# Mutating a minibinder against an archaeal HIT family protein

The target is a HIT family protein from Archaea.

Target sequence: MVEDECIFCKIVAGEIPSFKIYEDQNFVAFLDVFPVSEGHALIIPKTHYRWVWDLPNDLYAEYWIVAKKVAKFLQEKLSADFVQVYVEGSQISHAHIWLIPRVFGGSGINRMRFSSDEERMNFVKKAHEKIGILK

Starting binder sequence: GPDMVNLSGVKIPPEDVAFLKKTARLIRKSKNEYTRRTLMFMLKARLAERFPLKKGGKLVIEISPGEDGLSDEEFDAKVAKIVAKAQAAYEAQQ

Modelled complex:
């Protein structure tokens, strides 16, 4: 079900662009434009569910199989030490998980600071070019 | 590209006009601050592709949520002014 005001539904519908790194029949993954780290990504179901926990069991299991696949892809492409996983939902009411590539010695999940929107855009675009699209 | 559209004296591809108008209308409608910030980022990114500013250049864009009383035509004219401002800022640095 598509929600008129949901930005993630609009990304799924192609009404607004995203830096996609993975897409299949049921899910899409794309880069967060206010990243915590290089390659910070979201995975969302194409169908609007409020919470990850609202997905039917078969789709829920598939969701985490996709998350594993995308996390390994990010780790490889970025040479990350590990990938953190969070279930989020406080700001956008469409089920999503965060995948945050990290290096050892970092802590916290604070969003990166940039001197301008242009600097942030270039950072995300460069990350997208490094990562590409998982088949 | 070859399918440029005149928007208040600014020539940009038709797909960019559609994107800018649609995104601006979504910003206007949204009451969610994170959603507005994300959409504003996308709008600025598209303008920066067409009118790249040198480091230190800034374009201030303001689209208020839904209280302005503007018709769709009046709001589209406001979007045209935003695009013209981006072009003028770019040209001033050339």
């Amino acid at each position: 079900m598509v929600e008129d005001e949901c930005i993630f539904c609009k990304i799924v519908a192609g009404e607004i662009p995203s830096f996609k790194i993975y897409e299949d029949q049921n899910f899409v993954a794309f880069l967060d434009v206010f990243p915590v780290s290089e390659g910070h990504a979201l995975i969302i179901p194409k169908t609007h569910y409020r919470w990850v926990w609202d997905l039917p069991n078969d789709l829920y299991a598939e969701y985490w199989i996709v998350a594993k696949k995308v996390a390994k892809f990010l780790q490889e492409k970025l040479s990350a030490d590990f990938v953190q996983v969070y279930v989020e939902g406080s700001q956008i009411s469409h089920a999503h998980i965060w995948l945050i590539p990290r290096v050892f010695g970092g802590s916290g999940i604070n969003r990166m600071r940039f001197s301008s929107d242009e600097e942030r855009m270039n950072f995300v675009k460069k990350a997208h070019e490094k990562i590409g699209i998982l088949k | 590209g070859p399918d440029m559209v005149n928007l208040s004296g600014v020539k940009i591809p038709p797909e960019d006009v559609a994107f800018l108008k649609k995104t601006a209308r979504l910003i206007r409608k949204s009451k969610n601050e994170y959603t507005r910030r994300t959409l504003m980022f996308m709008l600025k990114a598209r303008l920066a592709e067409r009118f790249p500013l040198k480091k230190g250049g800034k374009l201030v864009i303001e689209i208020s949520p839904g209280e302005d009383g503007l018709s769709d035509e009046e709001f589209d004219a406001k979007v045209a002014k935003i695009v013209a401002k981006a072009q003028a800022a770019y040209e001033a640095q050339q």

All structures and effects on binding described here come from computational prediction, not from laboratory measurement.

## Step 1: Y34H

In which direction does Y34H shift affinity for the target?

Prediction: Downward; affinity likely drops. The mutation puts a smaller, more polar ring in the binder's second helix. Neither design can be placed reliably on the target, so contacts offer no explanation. The starting design remains the reference, the best so far, on which each new variant is built.

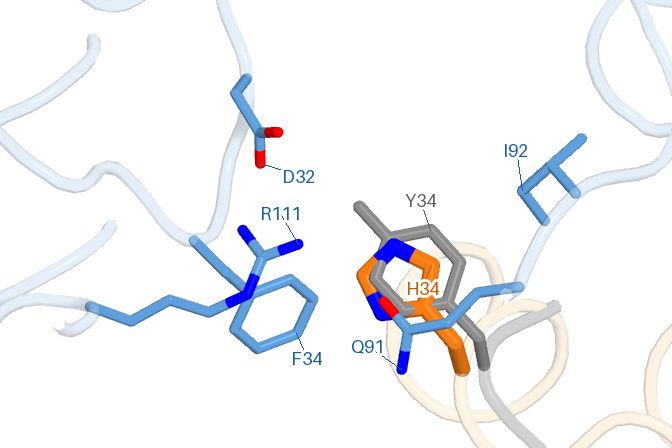
Y34H near target Asp32, Phe34, Gln91 and Ile92, with the old side chain in gray, the new one in orange and target residues in blue. Each close-up shows one of several predicted models, with close polar atoms joined by dashes; the text counts only contacts that most of the models share.

## Step 2: L26K

Does the L26K variant bind more tightly than the reference?

Prediction: No; binding is expected to be weaker. A hydrophobic side chain in the binder's first helix becomes a flexible, positively charged one. The binding position remains uncertain, leaving the cause open, and Leu26 stays.

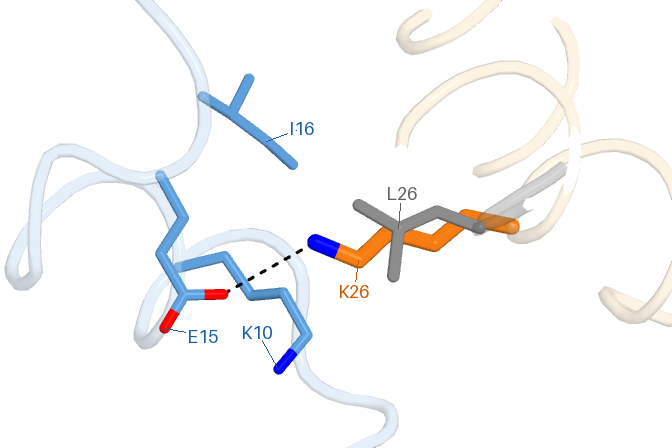
L26K with target Lys10, Glu15 and Ile16.

## Step 3: Y34W, L39I and F41Y

Is the variant with Y34W, L39I and F41Y a stronger or weaker binder than the reference?

Prediction: Weaker. These mutations enlarge a ring, move a branch point and add a hydroxyl, all in the second helix. No dependable binding arrangement emerges, and no single mutation can be blamed. None is kept.

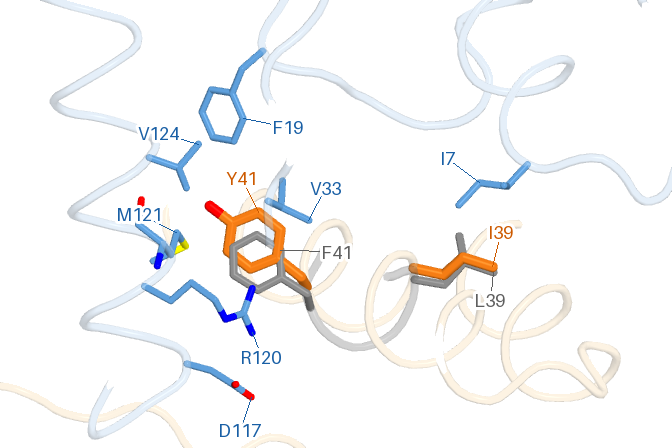
F41Y and L39I with target Ile7, Phe19, Val33 and Met121.

## Step 4: M42F

Which way does M42F move affinity?

Prediction: Upward; affinity likely rises sharply. With Met42 in its second helix, the binder has no well-defined position on the target. With Phe42 it gains one, the ring resting against target Pro17, Phe19 and Val33. A broad, rigid aromatic plausibly covers this nonpolar patch better than flexible methionine. This variant becomes the reference.

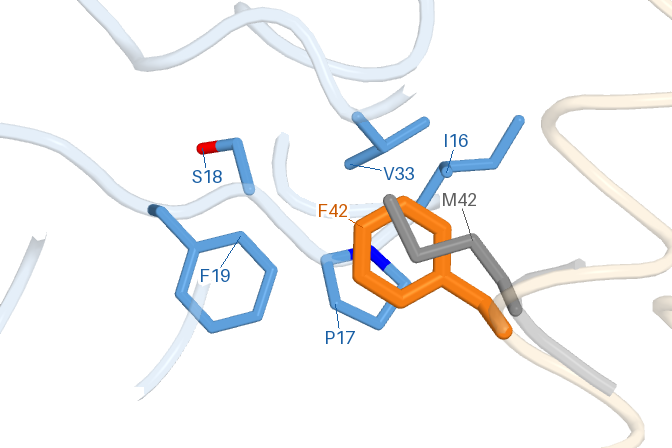
M42F with target Ile16, Pro17, Phe19 and Val33.

## Step 5: L53H

Does L53H give tighter binding than the reference?

Prediction: No; modelled binding is weaker. Binder Leu53 sits in a loop and only grazes target Glu118, and the more polar histidine does the same. The contacts do not account for the loss. Leu53 is retained.

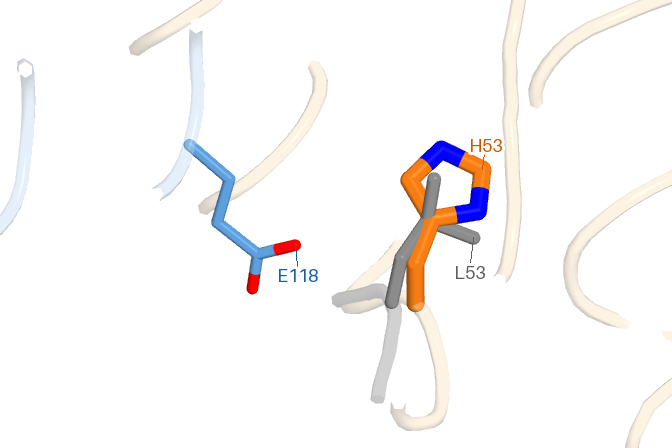
L53H beside target Glu118.

## Step 6: F42I

Is the F42I variant stronger or weaker than the reference?

Prediction: Much weaker. Binder Phe42 lies against target Pro17, Phe19 and Val33, whereas Ile42 meets Ile16 and Pro17 and loses the other two. Both side chains are hydrophobic, which suggests that shape and reach matter here. Phe42 stays.

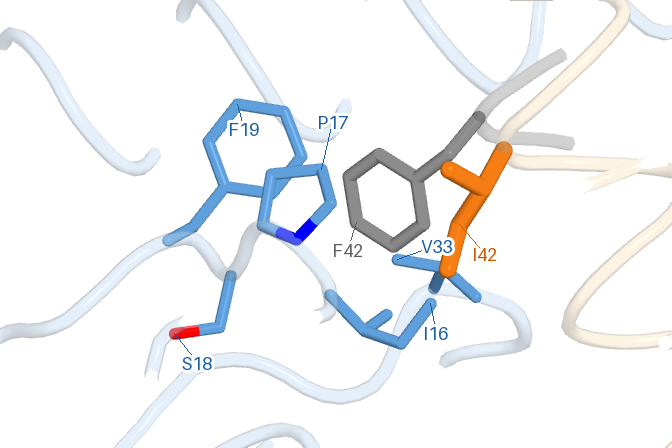
F42I with target Ile16, Pro17, Phe19 and Val33.

## Step 7: N32K

In which direction does N32K shift affinity?

Prediction: Downward; affinity likely falls. Binder Asn32, in the loop before the second helix, forms a hydrogen bond to the backbone of target Gln91. Lysine merely brushes target Ser90 and Gln91. The short amide probably suits that backbone better, and a new hydrogen bond from binder Tyr34 to target Asp32 does not appear to compensate. The reference is unchanged.

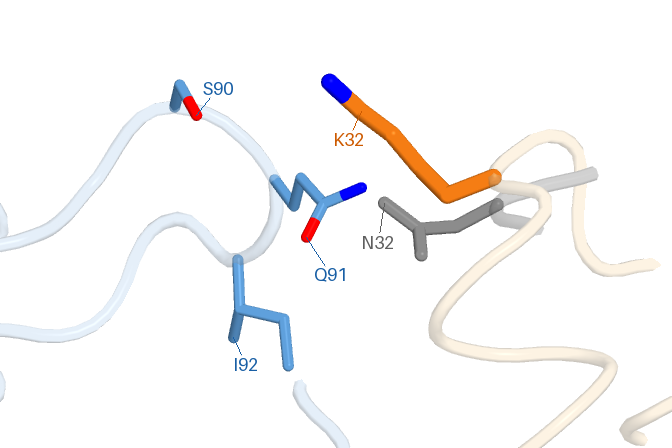
N32K with target Ser90, Gln91 and Ile92.

## Step 8: L26Y, F41L and F42V

Do L26Y, F41L and F42V together make the binder hold more tightly than the reference?

Prediction: No; computed binding is essentially unchanged. Binder Tyr26 keeps leucine's contact with target Lys10 and adds a hydrogen bond to it, but loses Ile16. Binder Leu41 gives up target Phe19, keeps Val33 and Met121, and adds Phe34, Asp117 and Arg120. Binder Val42 retains only target Pro17. The bond from binder Tyr34 to target Asp32 also appears.

The tie is surprising after F42I. Gains elsewhere may offset the smaller side chain at position 42, but the effects cannot be separated. The reference stands.

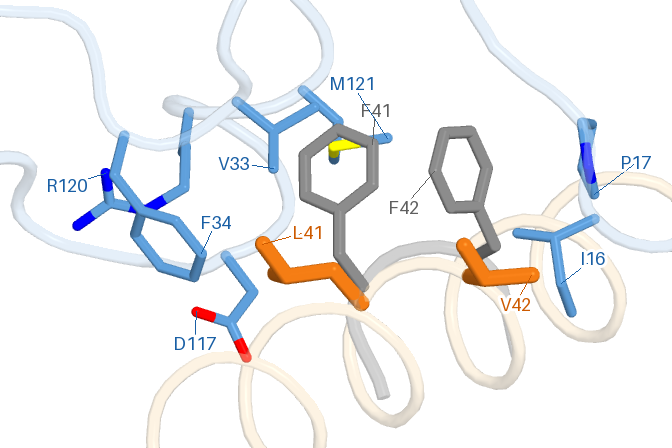
F41L and F42V with target Pro17, Val33, Phe34 and Met121.

## Step 9: K22R, T35S and T38V

Is the variant with K22R, T35S and T38V stronger or weaker than the reference?

Prediction: Stronger. In the binder's first helix, Arg22 leans against target Glu15 in place of lysine's hydrogen bond to that residue's backbone. In the second, Ser35 preserves threonine's contact with target Ile7, while Val38 touches both Ile7 and target Phe34. Binder Tyr34 bonds to target Asp32, and binder Phe41 reaches target Asp117.

Swapping a hydroxyl for a methyl at position 38 plausibly suits its hydrophobic neighbours, though no mutation is isolated. All three enter the new reference.

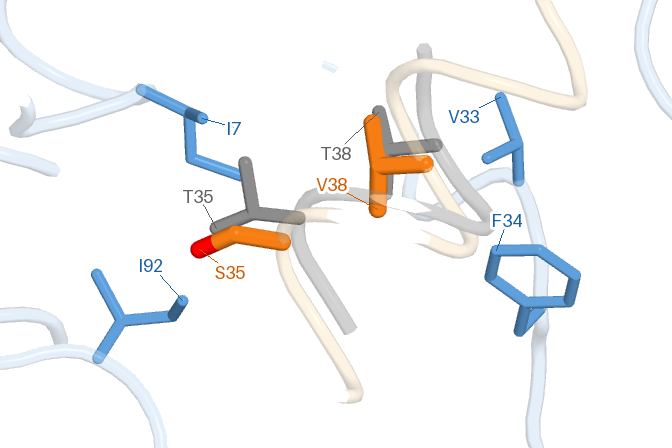
T38V and T35S with target Ile7, Val33, Phe34 and Ile92.

## Step 10: Y34F and F41L

Which way do Y34F and F41L move affinity?

Prediction: Neither way; affinity is likely unchanged. Without its hydroxyl, binder residue 34 loses the hydrogen bond to target Asp32, but it still contacts target Phe34, Gln91 and Ile92 and adds Arg111. Binder Leu41 keeps phenylalanine's partners and adds target Phe34. Binder Phe42 and Ala45 also reach target Met121, and binder Lys44 meets target Asp117. Extra packing may balance the lost bond. Neither mutation is carried forward.

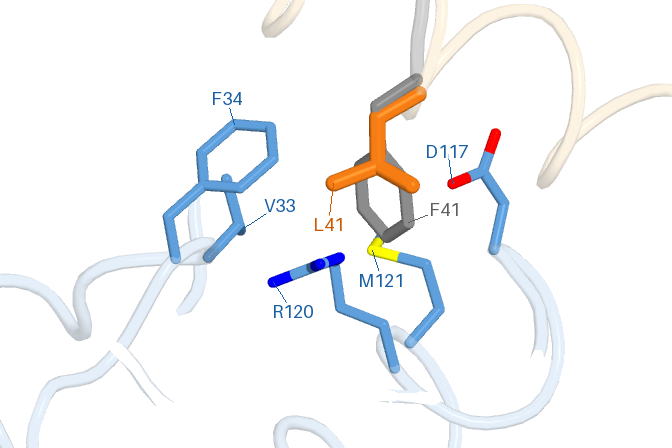
F41L with target Val33, Phe34, Asp117, Arg120 and Met121.

## Step 11: F19E, L26Y and R37T

Does the variant with F19E, L26Y and R37T bind more tightly than the reference?

Prediction: No; binding is expected to be far weaker. In the reference, binder Phe19 covers target Pro17, binder Leu26 meets target Lys10 and Ile16, and binder Arg37 lies against target Phe34, close to the like-charged target Arg120. The variant can no longer be positioned with confidence. Placing a charge against proline or shortening residue 37 could each cost packing, but the cause is unresolved. All three are discarded.

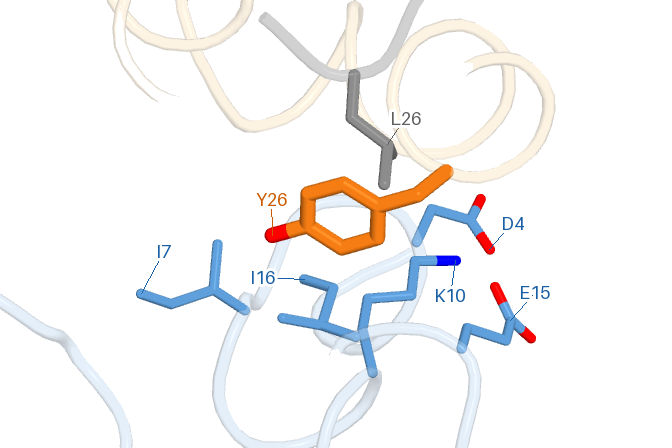
L26Y with target Lys10, Glu15 and Ile16, shown with the variant laid onto the earlier design's pose.

## Step 12: R22K and R37K

Is the variant with R22K and R37K stronger or weaker than the reference?

Prediction: Weaker. Both lysines keep the positive charge and the packing partner, target Glu15 for binder residue 22 and target Phe34 for binder residue 37. The like-charge approach to target Arg120 disappears, but so does a contact that binder Phe42 makes with target Ile16 in the current reference. Arginine's broad, flat tip may pack better at one or both sites. Both arginines remain.

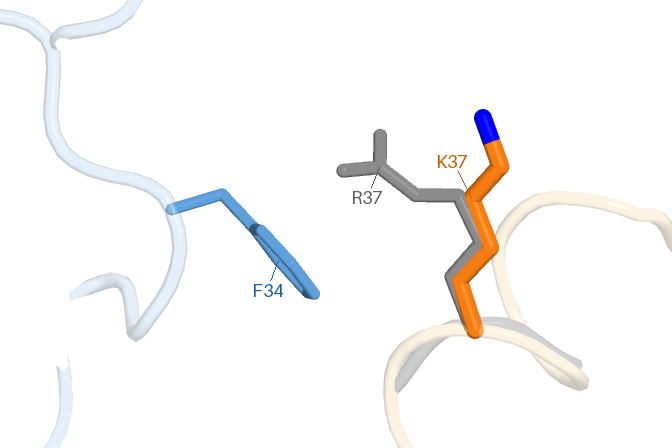
R37K beside target Phe34.

## Step 13: L26Y

In which direction does L26Y alone shift affinity?

Prediction: Neither direction; affinity likely stays about the same. Like leucine, binder Tyr26 sits against target Lys10 and Ile16, and it adds a hydrogen bond to target Glu15. Such a bond may gain little if it replaces bonds to water. The tie also points toward F19E, R37T or the combination as the source of the loss in step 11. Leu26 stays.

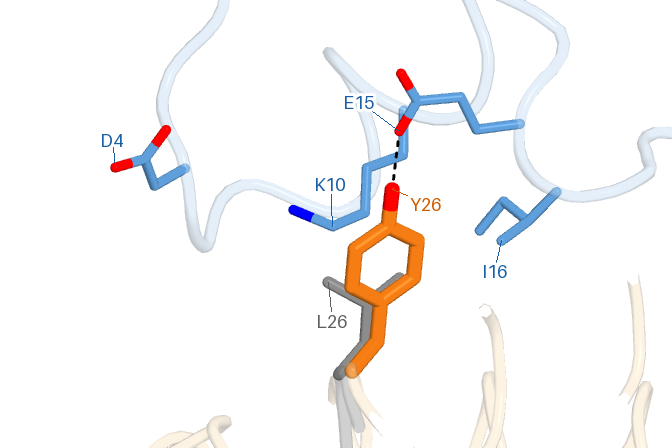
L26Y with target Asp4, Lys10, Glu15 and Ile16.

## Step 14: R22V, F41Y and F42I

Do R22V, F41Y and F42I produce tighter binding than the reference?

Prediction: No; modelled binding is much weaker. In the reference, binder Arg22 touches target Glu15, and binder Phe41 and Phe42 together cover a surface that includes target Ile16, Pro17, Phe19, Val33 and Met121. The variant has no trustworthy placement. F42I is a likely contributor, given its effect alone in step 6, while the other two cannot be judged. None is adopted.

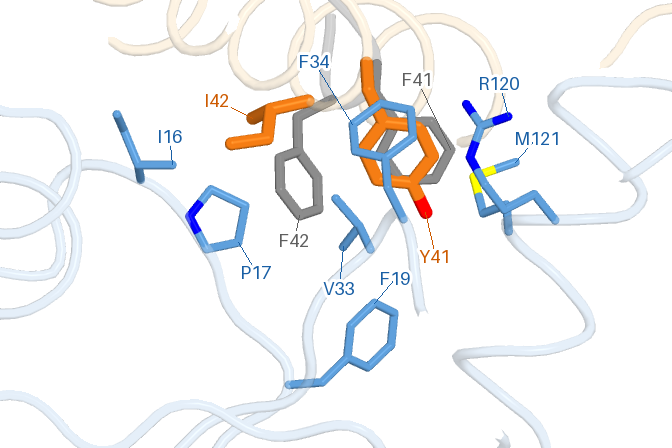
F41Y and F42I with target Pro17, Phe19, Val33 and Met121.

## Step 15: F41Y and F75E

Is the variant with F41Y and F75E stronger or weaker than the reference?

Prediction: Stronger. Binder Tyr41 keeps target Val33, Arg120 and Met121, and trades Asp117 for Phe19. Binder residue 75, in the third helix, has no consistent target contact before or after. Elsewhere, binder Ala45 gains target Met121 and binder Leu53 settles against target Glu118, to which the binder's Gly56 backbone now forms a hydrogen bond. Binder Tyr34 loses target Phe34.

The binder may be seated a little differently, favoring its loop contacts. Either mutation could be responsible, and both pass into the new reference.

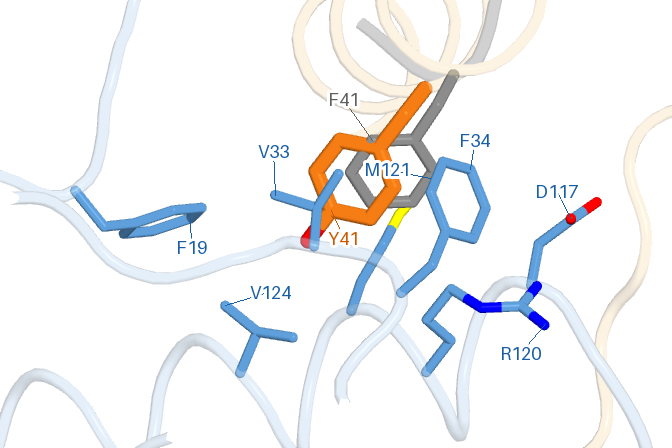
F41Y with target Phe19, Val33, Asp117, Arg120 and Met121.

## Step 16: R22P, F42L and R46M

Which way do R22P, F42L and R46M move affinity?

Prediction: Downward; affinity likely drops steeply. In the reference, binder Arg22 and Arg46 only skim target Glu15 and Pro17 respectively, while binder Phe42 spans target Ile16, Pro17, Phe19 and Val33. The variant's position on the target becomes uncertain. Proline may disrupt the first helix, and leucine lacks the aromatic face, but neither effect is isolated. The reference holds.

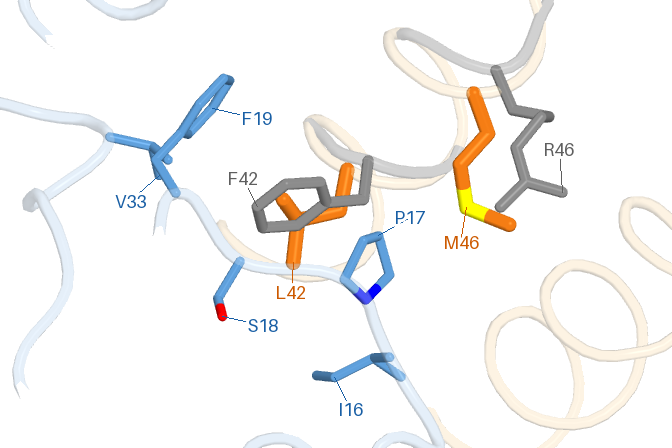
F42L and R46M with target Ile16, Pro17, Phe19 and Val33.

## Step 17: Y41V, F42H and G57V

Does the variant with Y41V, F42H and G57V bind more tightly than the reference?

Prediction: No; computed binding is weaker. Binder Val41 loses target Phe19 but picks up Phe34 and Asp117. Binder His42 keeps target Ile16 and Pro17 and bonds to the Pro17 backbone, yet loses Phe19 and Val33. In the binder's loop, Gly57 forms backbone hydrogen bonds with target Asp117 and Glu118, whereas Val57 makes no lasting contact.

Binder Leu53, Gly56 and Leu59 also lose their hold on that target pair, despite new packing by binder Tyr34, Val38 and Lys44. Valine may be unable to adopt glycine's backbone shape, though all three mutations could contribute. None is kept.

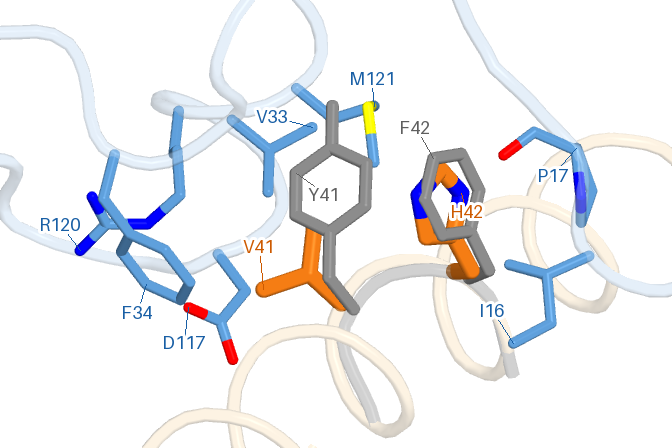
Y41V and F42H with target Ile16, Pro17, Val33 and Met121.

## The resulting design

The best design is the reference from step 15, carrying K22R, T35S, T38V, F41Y, M42F and F75E. It is predicted to bind far better than the start, with a confidently modelled interface.

Final binder sequence: GPDMVNLSGVKIPPEDVAFLKRTARLIRKSKNEYSRRVLMYFLKARLAERFPLKKGGKLVIEISPGEDGLSDEEEDAKVAKIVAKAQAAYEAQQ

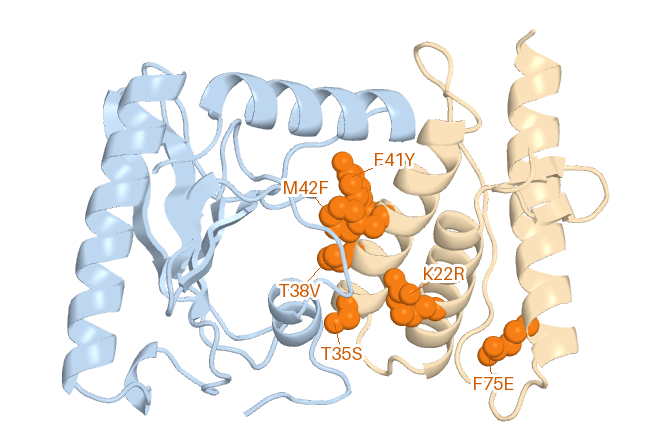
The whole final complex, with the target in pale blue, the binder in pale orange and side chains that differ from the start as orange spheres.

## What this target wants from a binder

The predictions favor a helix that presents nonpolar surface to target Ile7, Ile16, Pro17, Phe19, Val33, Phe34 and Met121. The clearest preference is phenylalanine at binder position 42. Beside it, position 41 takes a large, mostly hydrophobic side chain: tyrosine in the best design, with leucine tolerated in combinations. Binder Ser35, Arg37, Val38, Leu39 and Ala45 extend this face. From the first helix, binder Phe19 covers target Pro17, and leucine or tyrosine at position 26 meets target Lys10 and Ile16.

Polar contacts complete the modelled interface. Binder Asn32 bonds to the target's Gln91 backbone, binder Tyr34 bonds to target Asp32, and binder Lys44 forms a salt bridge with target Asp117. The binder's loop holds target Asp117 and Glu118 through Leu53 and the backbones of Gly56, Gly57 and Leu59.

The predictions argue against isoleucine at binder position 42, lysine at 32 and histidine at 53. With less certainty, since these changes come in groups, they discourage replacing binder Phe19, Arg22, Arg37 or Gly57. They also suggest that an added hydrogen bond is no reason by itself to expect tighter binding.